# Binder substitutions on a DNA-repair methyltransferase

The target is a methylated-DNA–protein-cysteine methyltransferase from Bacteroidota, possibly a single domain of it. Enzymes of this family repair alkylated DNA by moving the alkyl group onto one of their own cysteines. The binder is a 79-residue minibinder. No experiment informs what follows: structures and binding outcomes alike are computed predictions.

Target sequence: MIKTTKIETPLGEMTAAAAADGICLLEFSEGRVLTSDYEELAKLLNTTVKRGSNKHLRTLRKQLKEYFKGKRKEFSLLLVTPGTEFQKEAWNVLMKIPYGSTISYLEQAEAMKNPEAVRAVAQANSSNRIGIVIPCHRVIGSDGSLVGYGGGLKRKKWLIDHEKKYSGKAVDLDLF

Starting binder sequence: MEPLYDMTPTEAAAELTNPEGARRALEYFRRSDASGEEVQYFIVIAIIALRFLRRAGASSAGVDALREFLRELREHDRR

Computed backbone of the complex, before any changes:
């Protein structure tokens, strides 16, 4: 059974969901397309969805609070990420990008040893169901443009700037 | 010295901005049987470290070890 809950953040309300094995959804609540996300997950995981909480959601809520306060730079959560092999590989690269850093879509494709697949990488990133924790906000265009984000470009910029602010000595690359 | 993946991604990137750290990582990589996952990880970390050094105006000598590491990572399957 998938449990769902709402989490308030400085960027607005988020909807979170967790199966027995881990977190499977974290996205900004926009009020209309969320039903299709639940239905898709229920089908992919062969289960049902109900409002409530579990240990995964309680842990997520705590870690998100720490993240938005600038006190948490890496998440320690069990994740459930159904998808194609290509999608899973793209999401795995996202999780390797350090807090406070960004790479380009081309650099992500290069890390997958598939540099010709930049558009497909962008599509895989847009299919990420677990925002912030799988940090698709850390990928930008080669020209520095934000390009796209499921929660909107204002939120994407905020998340990038937030991480740079708390990454140490106030330099774009001061993850060092 | 310690393998990079025993560090957080942030610590690993910091290690690679040090020329001696980049040389240790390259030596370790050459002696190890790195998995596809490990190569992918090192590529991401090396890209970020290299961008930092270039923005900081690091000398070509400070950049060369990291460039060589990244080159070997990218060519891992082509040998």
């Amino acid at each position: 059974m998938i449990k769902t809950t709402k989490i308030e953040t400085p960027l607005g309300e988020m909807t979170a969901a967790a199966a027995a094995d881990g977190i499977c959804l974290l996205e900004f609540s926009e009020g209309r397309v969320l039903t299709s996300d639940y239905e898709e997950l229920a089908k992919l995981l062969n289960t049902t969805v109900k409002r409530g909480s579990n240990k995964h959601l309680r842990t997520l809520r705590k870690q998100l609070k720490e993240y938005f306060k600038g006190k948490r730079k890496e998440f320690s959560l069990l994740l459930v990420t159904p998808g194609t092999e290509f999608q899973k590989e793209a999401w795995n690269v996202l999780m390797k990008i350090p807090y406070g850093s960004t790479i380009s879509y081309l650099e992500q494709a290069e890390a997958m040893k598939n540099p010709e697949a930049v558009r497909a990488v962008a599509q895989a990133n847009s299919s990420n169901r677990i925002g912030i924790v799988i940090p698709c906000h850390r990928v930008i265009g080669s020209d520095g443009s934000l390009v796209g984000y499921g929660g909107g470009l204002k939120r994407k910029k905020w998340l990038i700037d937030h991480e740079k602010k708390y990454s140490g000595k106030a330099v774009d690359l001061d993850l060092f | 010295m310690e393998p990079l993946y025993d560090m957080t991604p942030t610590e690993a990137a910091a290690e690679l901005t040090n020329p001696e750290g980049a040389r240790r990582a390259l030596e370790y990589f050459r002696r190890s049987d790195a998995s596809g996952e490990e190569v992918q990880y090192f590529i991401v970390i090396a890209i970020i470290a290299l961008r930092f050094l270039r923005r900081a105006g690091a000398s070509s000598a400070g950049v060369d070890a990291l460039r060589e590491f990244l080159r070997e990572l990218r060519e891992h399957d082509r040998r």

The site on the target combines helical residues, among them Glu89, Asn92, Val93, Lys96, Glu107, Glu110 and Ala111, with loop residues such as Glu74, Pro98, Ser101, Thr102 and Lys113. It is therefore a greasy strip edged with both charges. The binder covers it mainly with helix 3. There, Glu37 pairs with target Lys96, Gln40 hydrogen-bonds to Glu89 and Lys96, Ile45 and Ile48 lie against Pro98, and Arg51 pairs with Glu107. On helix 4, Arg74 pairs with Glu110.

Each design below modifies the incumbent, the best binder so far, and replaces it only if predicted to bind better.

## I45M, R51Y and F52M

The binder is changed by I45M, R51Y and F52M together, and what follows for predicted binding is a large impairment. The incumbent stays. In helix 3, Ile45 packs on target Pro98, Arg51 bonds to Glu107 and the backbone of Thr102, and Phe52 packs on Leu173. The model finds no reliable placement for the variant, so its new contacts are unknown. Loss of the arginine's charge probably contributes, but the three effects cannot be separated.

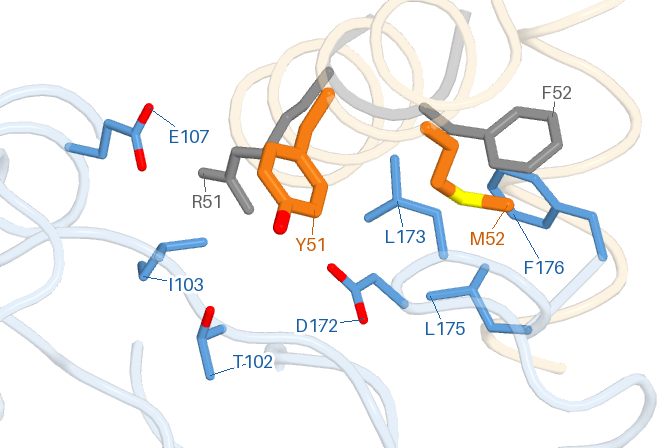
R51Y and F52M near target Thr102, Glu107 and Leu173, with the old side chain gray, the new one orange and target residues blue. Here and below, any dashes link polar atoms that lie close in one sampled model; the text follows the consensus of the predictions, so the two can differ.

## A14V, V44M and R51V

The A14V, V44M and R51V mutant is predicted to bind the target far less avidly than the incumbent, which is kept. Ala14, in helix 1, only grazes target Leu175, whereas Val44 sits on Lys96 and Ile97, and Arg51 holds Glu107. Again no trustworthy pose emerges. Valine cannot form arginine's salt bridge, a likely part of the loss, though the blame may be shared.

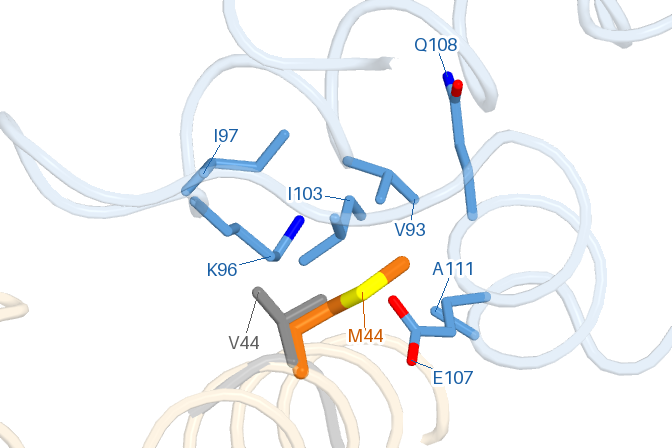
V44M near target Val93, Lys96, Ile97 and Ala111.

## R51Y

It seems from the predictions that the R51Y variant binds the target much less strongly than the incumbent, so Arg51 remains. This time the substitution stands alone. Arginine makes a salt bridge with target Glu107 and a hydrogen bond to the backbone of Thr102; tyrosine's position is not predicted with confidence. The simplest inference is that an uncharged ring cannot replace the positive charge facing Glu107.

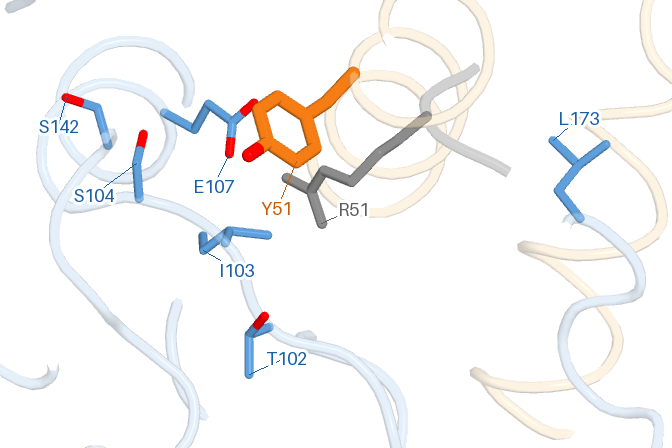
R51Y near target Thr102, Ile103 and Glu107.

## H76M

H76M yields a binder that, compared to the incumbent, is predicted to grip the target far less firmly. It is not carried forward. His76 lies in helix 4 and makes only slight contact with target Lys113, while the methionine variant has no dependable pose. So small a contact does not explain so large a predicted loss.

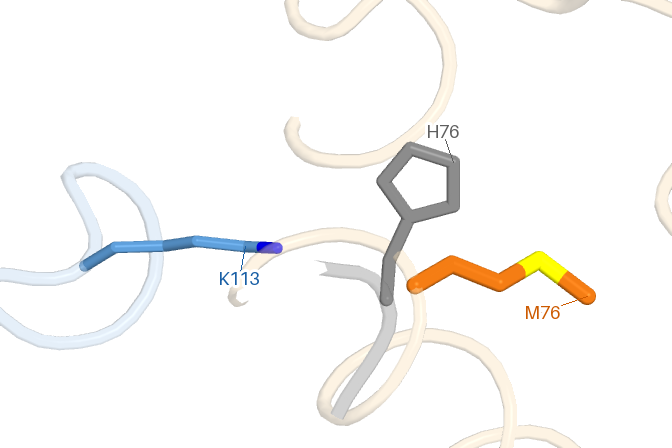
H76M near target Lys113.

## I43F

For binding to the target, I43F is predicted to be beneficial, and Phe43 joins the incumbent. Position 43 is in helix 3, where isoleucine packs on target Ala111. Phenylalanine covers Ala111 and also reaches Glu110, while Gln40 gains a hydrogen bond to the backbone of Ala111. The larger nonpolar side chain probably fills this surface better.

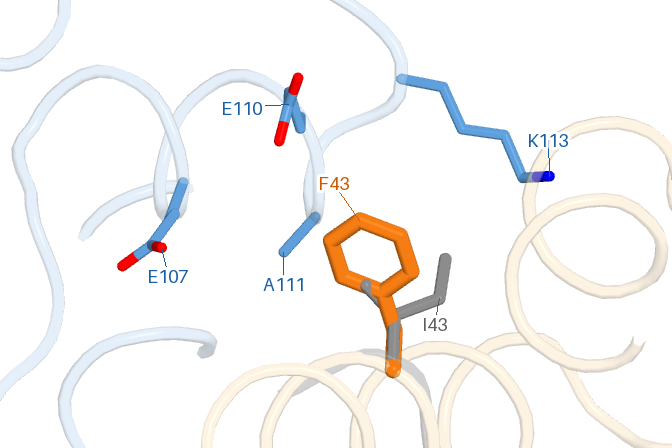
I43F near target Glu107, Glu110, Ala111 and Lys113.

## I45A

For the I45A variant, the predicted verdict is detrimental, and Ile45 stays in the incumbent. Isoleucine packs on target Pro98 from helix 3; alanine makes no lasting contact with the target. With no other substitution present, the likely reason is that alanine is too small to maintain this nonpolar contact.

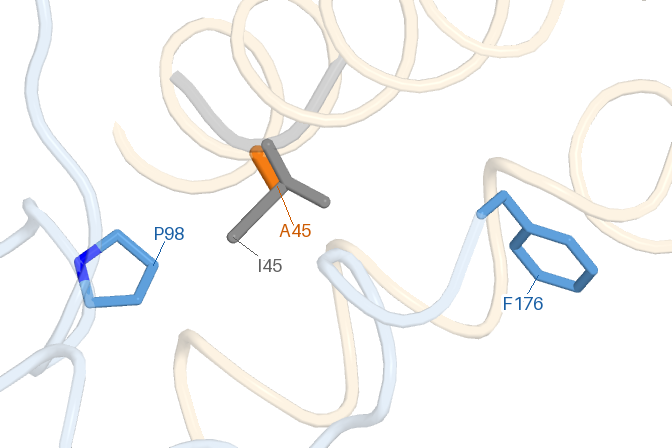
I45A near target Pro98 and Phe176.

## Y41H and A61P

The binder is changed by Y41H and A61P, and the predicted consequence for binding is impairment. The incumbent is unchanged. Tyr41, in helix 3, packs on target Lys96, and histidine still does. Position 61, in helix 4, touches nothing on the target before or after. The binder shifts, and Phe52 gains packing on Val171. Proline tends to disrupt helices, which may matter here, but the contacts do not settle which substitution is responsible.

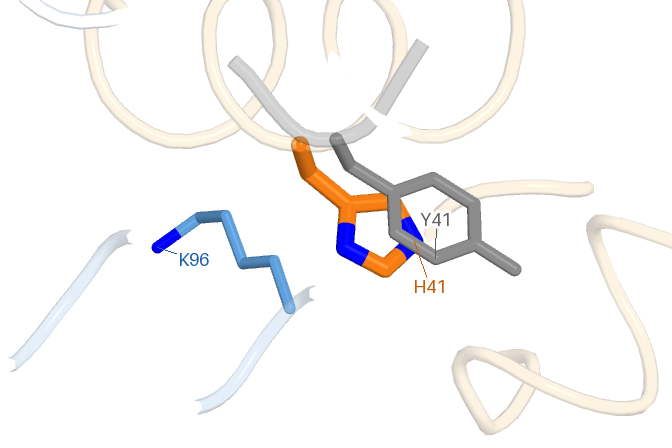
Y41H near target Lys96.

## R51I, F52K and D77Q

The R51I, F52K and D77Q mutant should, by prediction, bind the target far less avidly than the incumbent, which is retained. Arg51 supplies the bonds to target Glu107 and Thr102, while Phe52 and, in helix 4, Asp77 make only marginal contacts, with Leu175 and Lys113. The variant's pose is too uncertain to read. Isoleucine, like the tyrosine tried alone, lacks the charge to pair with Glu107, a probable contributor within this mixed set.

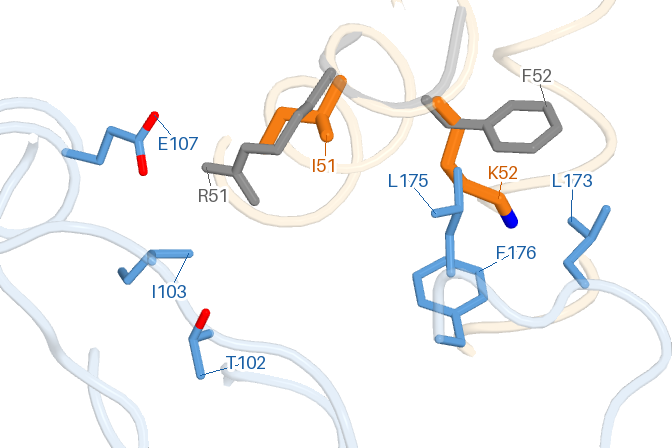
R51I and F52K near target Thr102, Glu107, Leu173 and Leu175.

## Q40E, I48L and L73E

It seems that the Q40E, I48L and L73E variant binds the target much less strongly than the incumbent, according to the model. None of the three is kept. Gln40 hydrogen-bonds to target Glu89, Lys96 and the backbone of Ala111; Ile48 packs on Pro98 and Ile103; and the backbone of Leu73, in helix 4, bonds to Lys113. No new contacts can be assigned confidently. Glutamate would bring a negative charge towards Glu89, a plausible but unisolated fault.

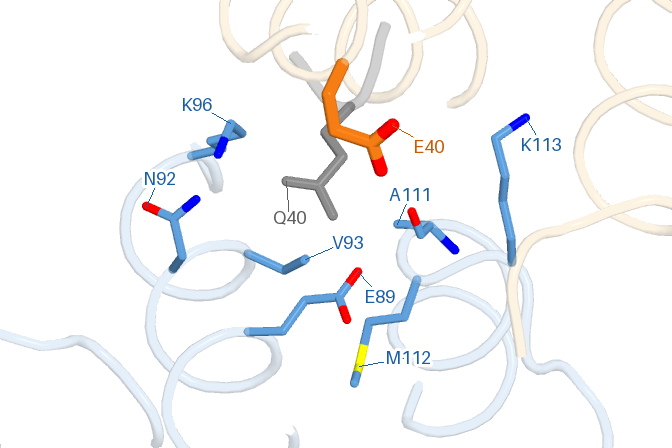
Q40E near target Glu89, Val93, Lys96 and Ala111.

## Q40K, I45Q and L73W

Q40K, I45Q and L73W together yield a binder that, compared to the incumbent, is predicted to grip the target far less firmly. The incumbent stands. The substitutions affect Gln40's hydrogen bonds, Ile45's packing on target Pro98 and the position whose backbone bonds to Lys113. The resulting pose is unreliable. Lysine might suit Glu89 but would face like charge at Lys96, whereas neutral glutamine can serve both; this is an inference, and the set shares the loss.

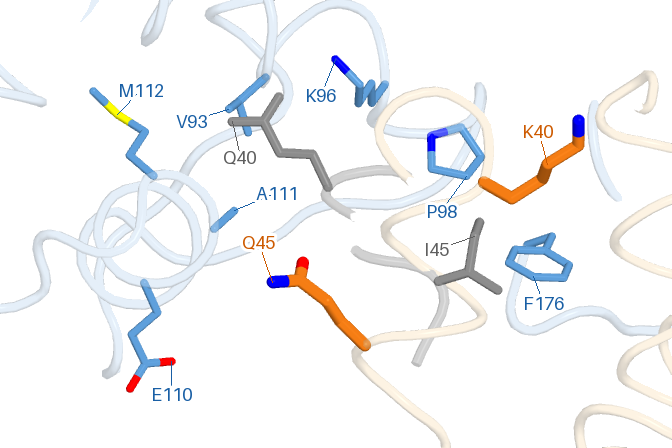
Q40K and I45Q near target Val93, Lys96, Pro98 and Ala111.

## E37G and V44I

For binding to the target, E37G with V44I is predicted to be inconsequential, and the incumbent is kept. Glu37 bonds to target Asn92 and Lys96 from helix 3; glycine, without a side chain, scarcely meets Lys96. Ile44 keeps Lys96 and exchanges Ile97 for Ala111, while Gln40 loses its bond to the Ala111 backbone. Better nonpolar packing may offset the lost charge pair, but the two effects are not separated.

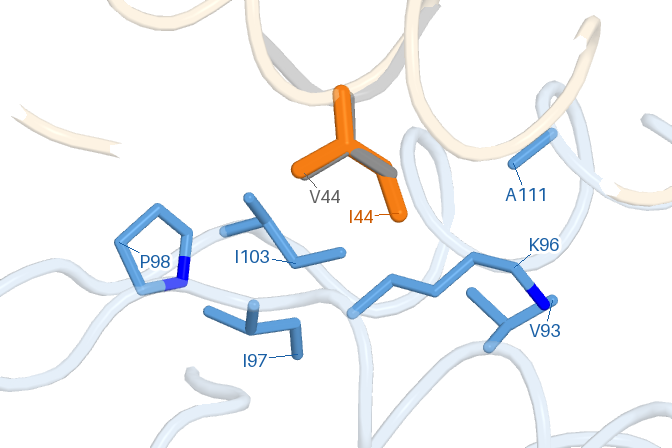
V44I near target Val93, Lys96, Ile97 and Ala111.

## Q40W, R51A and D77Q

The model's verdict on the Q40W, R51A and D77Q variant is detrimental, so the incumbent persists. Trp40 packs on target Glu89 and Val93 but loses glutamine's hydrogen bonds. Ala51 still touches Glu107 without the salt bridge, and Gln77 gains a hydrogen bond to Lys113. The binder also shifts, costing Glu37 its bonds to Asn92 and Lys96. Lost polar pairing probably outweighs the new packing, though no single substitution can be blamed.

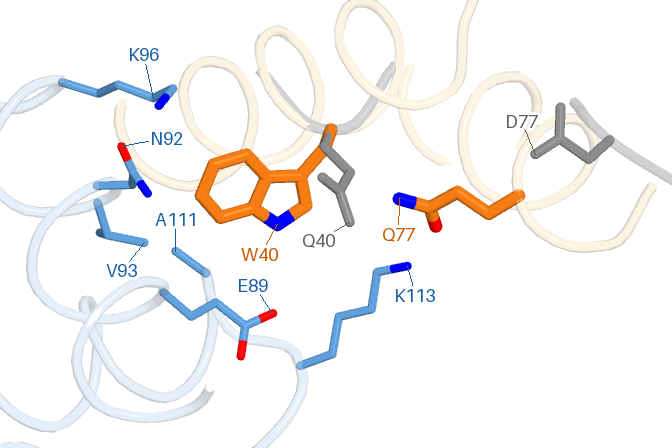
Q40W and D77Q near target Glu89, Val93, Lys96 and Lys113.

## E37D, V44I and I48T

The binder is changed by E37D, V44I and I48T, and what follows is a predicted enhancement of binding. All three enter the incumbent. Asp37 keeps the bonds to target Asn92 and Lys96, adding one from its backbone to Lys96. Ile44 spreads over Val93, Lys96, Ile97 and Ala111. Thr48 stays on Pro98 and trades Ile103 for Ser101. The pose shifts, and Thr10 in helix 1 now bonds to Glu74. Isoleucine's added nonpolar surface may help, but the gain belongs to the set.

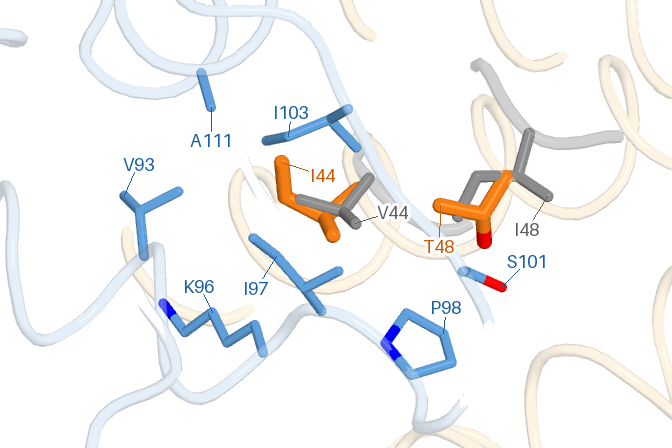
V44I and I48T near target Val93, Ile97, Pro98, Ser101 and Ala111.

## Y41S, F52A and R74Q

The Y41S, F52A and R74Q mutant is predicted to bind the target less avidly than the incumbent, which remains in place. Ser41 still packs on target Lys96, but Ala52 loses Phe52's contacts with Lys169 and Leu173. In helix 4, Gln74 gives up the salt bridge with Glu110 and only brushes Lys113. Neutral glutamine cannot replace that charge pair, a likely share of the loss.

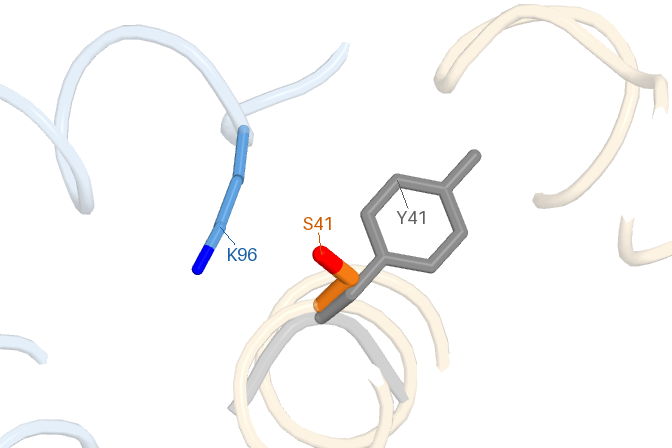
Y41S near target Lys96.

## E2K and D77L

It seems, on the model's evidence, that the E2K and D77L variant binds the target much more strongly than the incumbent. Both substitutions are carried forward. Position 2, in the N-terminal loop, makes no lasting target contact with either residue. Leu77, in helix 4, packs on target Ala111 and Lys113, where aspartate had no steady contact, and Arg78 gains a salt bridge with Glu110. Some backbone bonds to Lys113 disappear. The new nonpolar packing is the likelier source of the gain, but D77L is not tested alone.

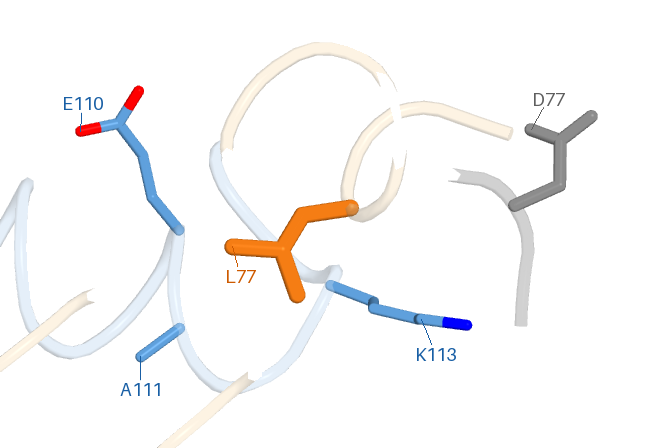
D77L near target Glu110, Ala111 and Lys113.

## T10N and A13F

T10N and A13F yield a binder that, compared to the incumbent, is predicted to grip the target just as firmly. The incumbent is retained. In helix 1, Asn10 keeps Thr10's bond to target Glu74 and adds bonds to the backbones of Lys73 and Tyr99. Phe13 keeps Pro98 and reaches Lys169. Why these extra contacts bring no predicted gain is unclear.

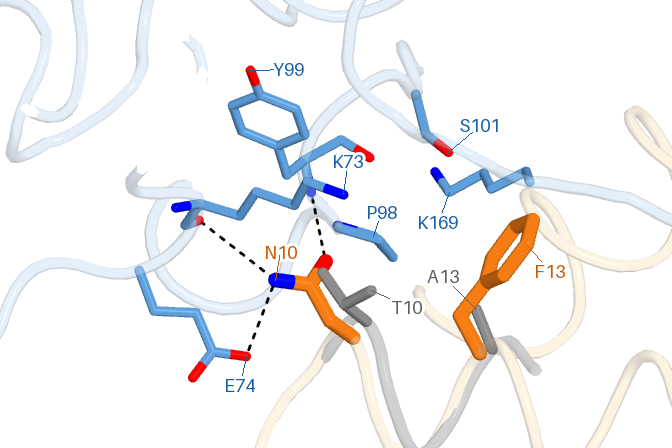
T10N and A13F near target Glu74, Pro98, Tyr99 and Lys169.

## The final design

The best design overall carries E2K, E37D, I43F, V44I, I48T and D77L. It is predicted to bind far better than the starting binder, with a confidently modelled interface.

Final binder sequence: MKPLYDMTPTEAAAELTNPEGARRALEYFRRSDASGDEVQYFFIIAITALRFLRRAGASSAGVDALREFLRELREHLRR

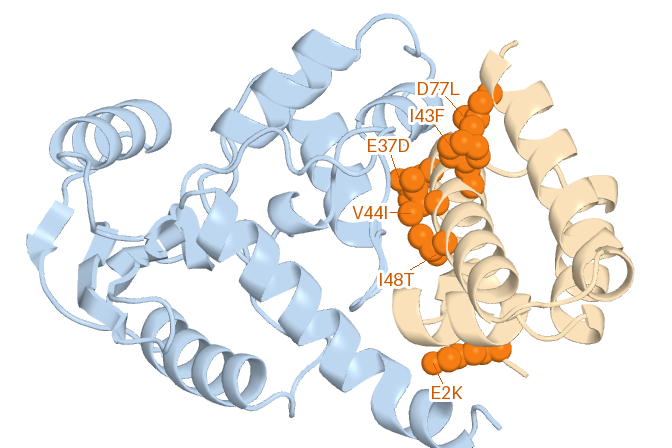
The whole final complex, with the target pale blue, the binder pale orange and side chains that differ from the start shown as orange spheres.

## What this target wants from a binder

The predictions favor a helix that sets nonpolar side chains on the target's Val93, Ile97, Pro98 and Ala111 and places charges at its edges. Phenylalanine at 43 and isoleucine at 45 have the clearest support, since I43F and I45A are each tested alone. Isoleucine at 44 and leucine at 77 look favorable, but only within combined changes.

Arginine at 51 is the firmest polar requirement: tyrosine alone is predicted to be much worse, and every set that replaces this arginine also loses. Arg74 probably helps by pairing with Glu110. Glutamine is the safest choice at 40, where glutamate, lysine and tryptophan all appear in losing sets. An acid at 37 suits Lys96, yet the neutral result with glycine suggests that it is not indispensable.

Best avoided are uncharged residues at 51, a small one at 45 and, for reasons the contacts do not reveal, methionine at 76. Extra contacts alone are no guarantee, as the changes at 10 and 13 suggest. One feature remains untested: binder Arg55 lies close to target Lys164, a pairing of like charges that may leave room for improvement.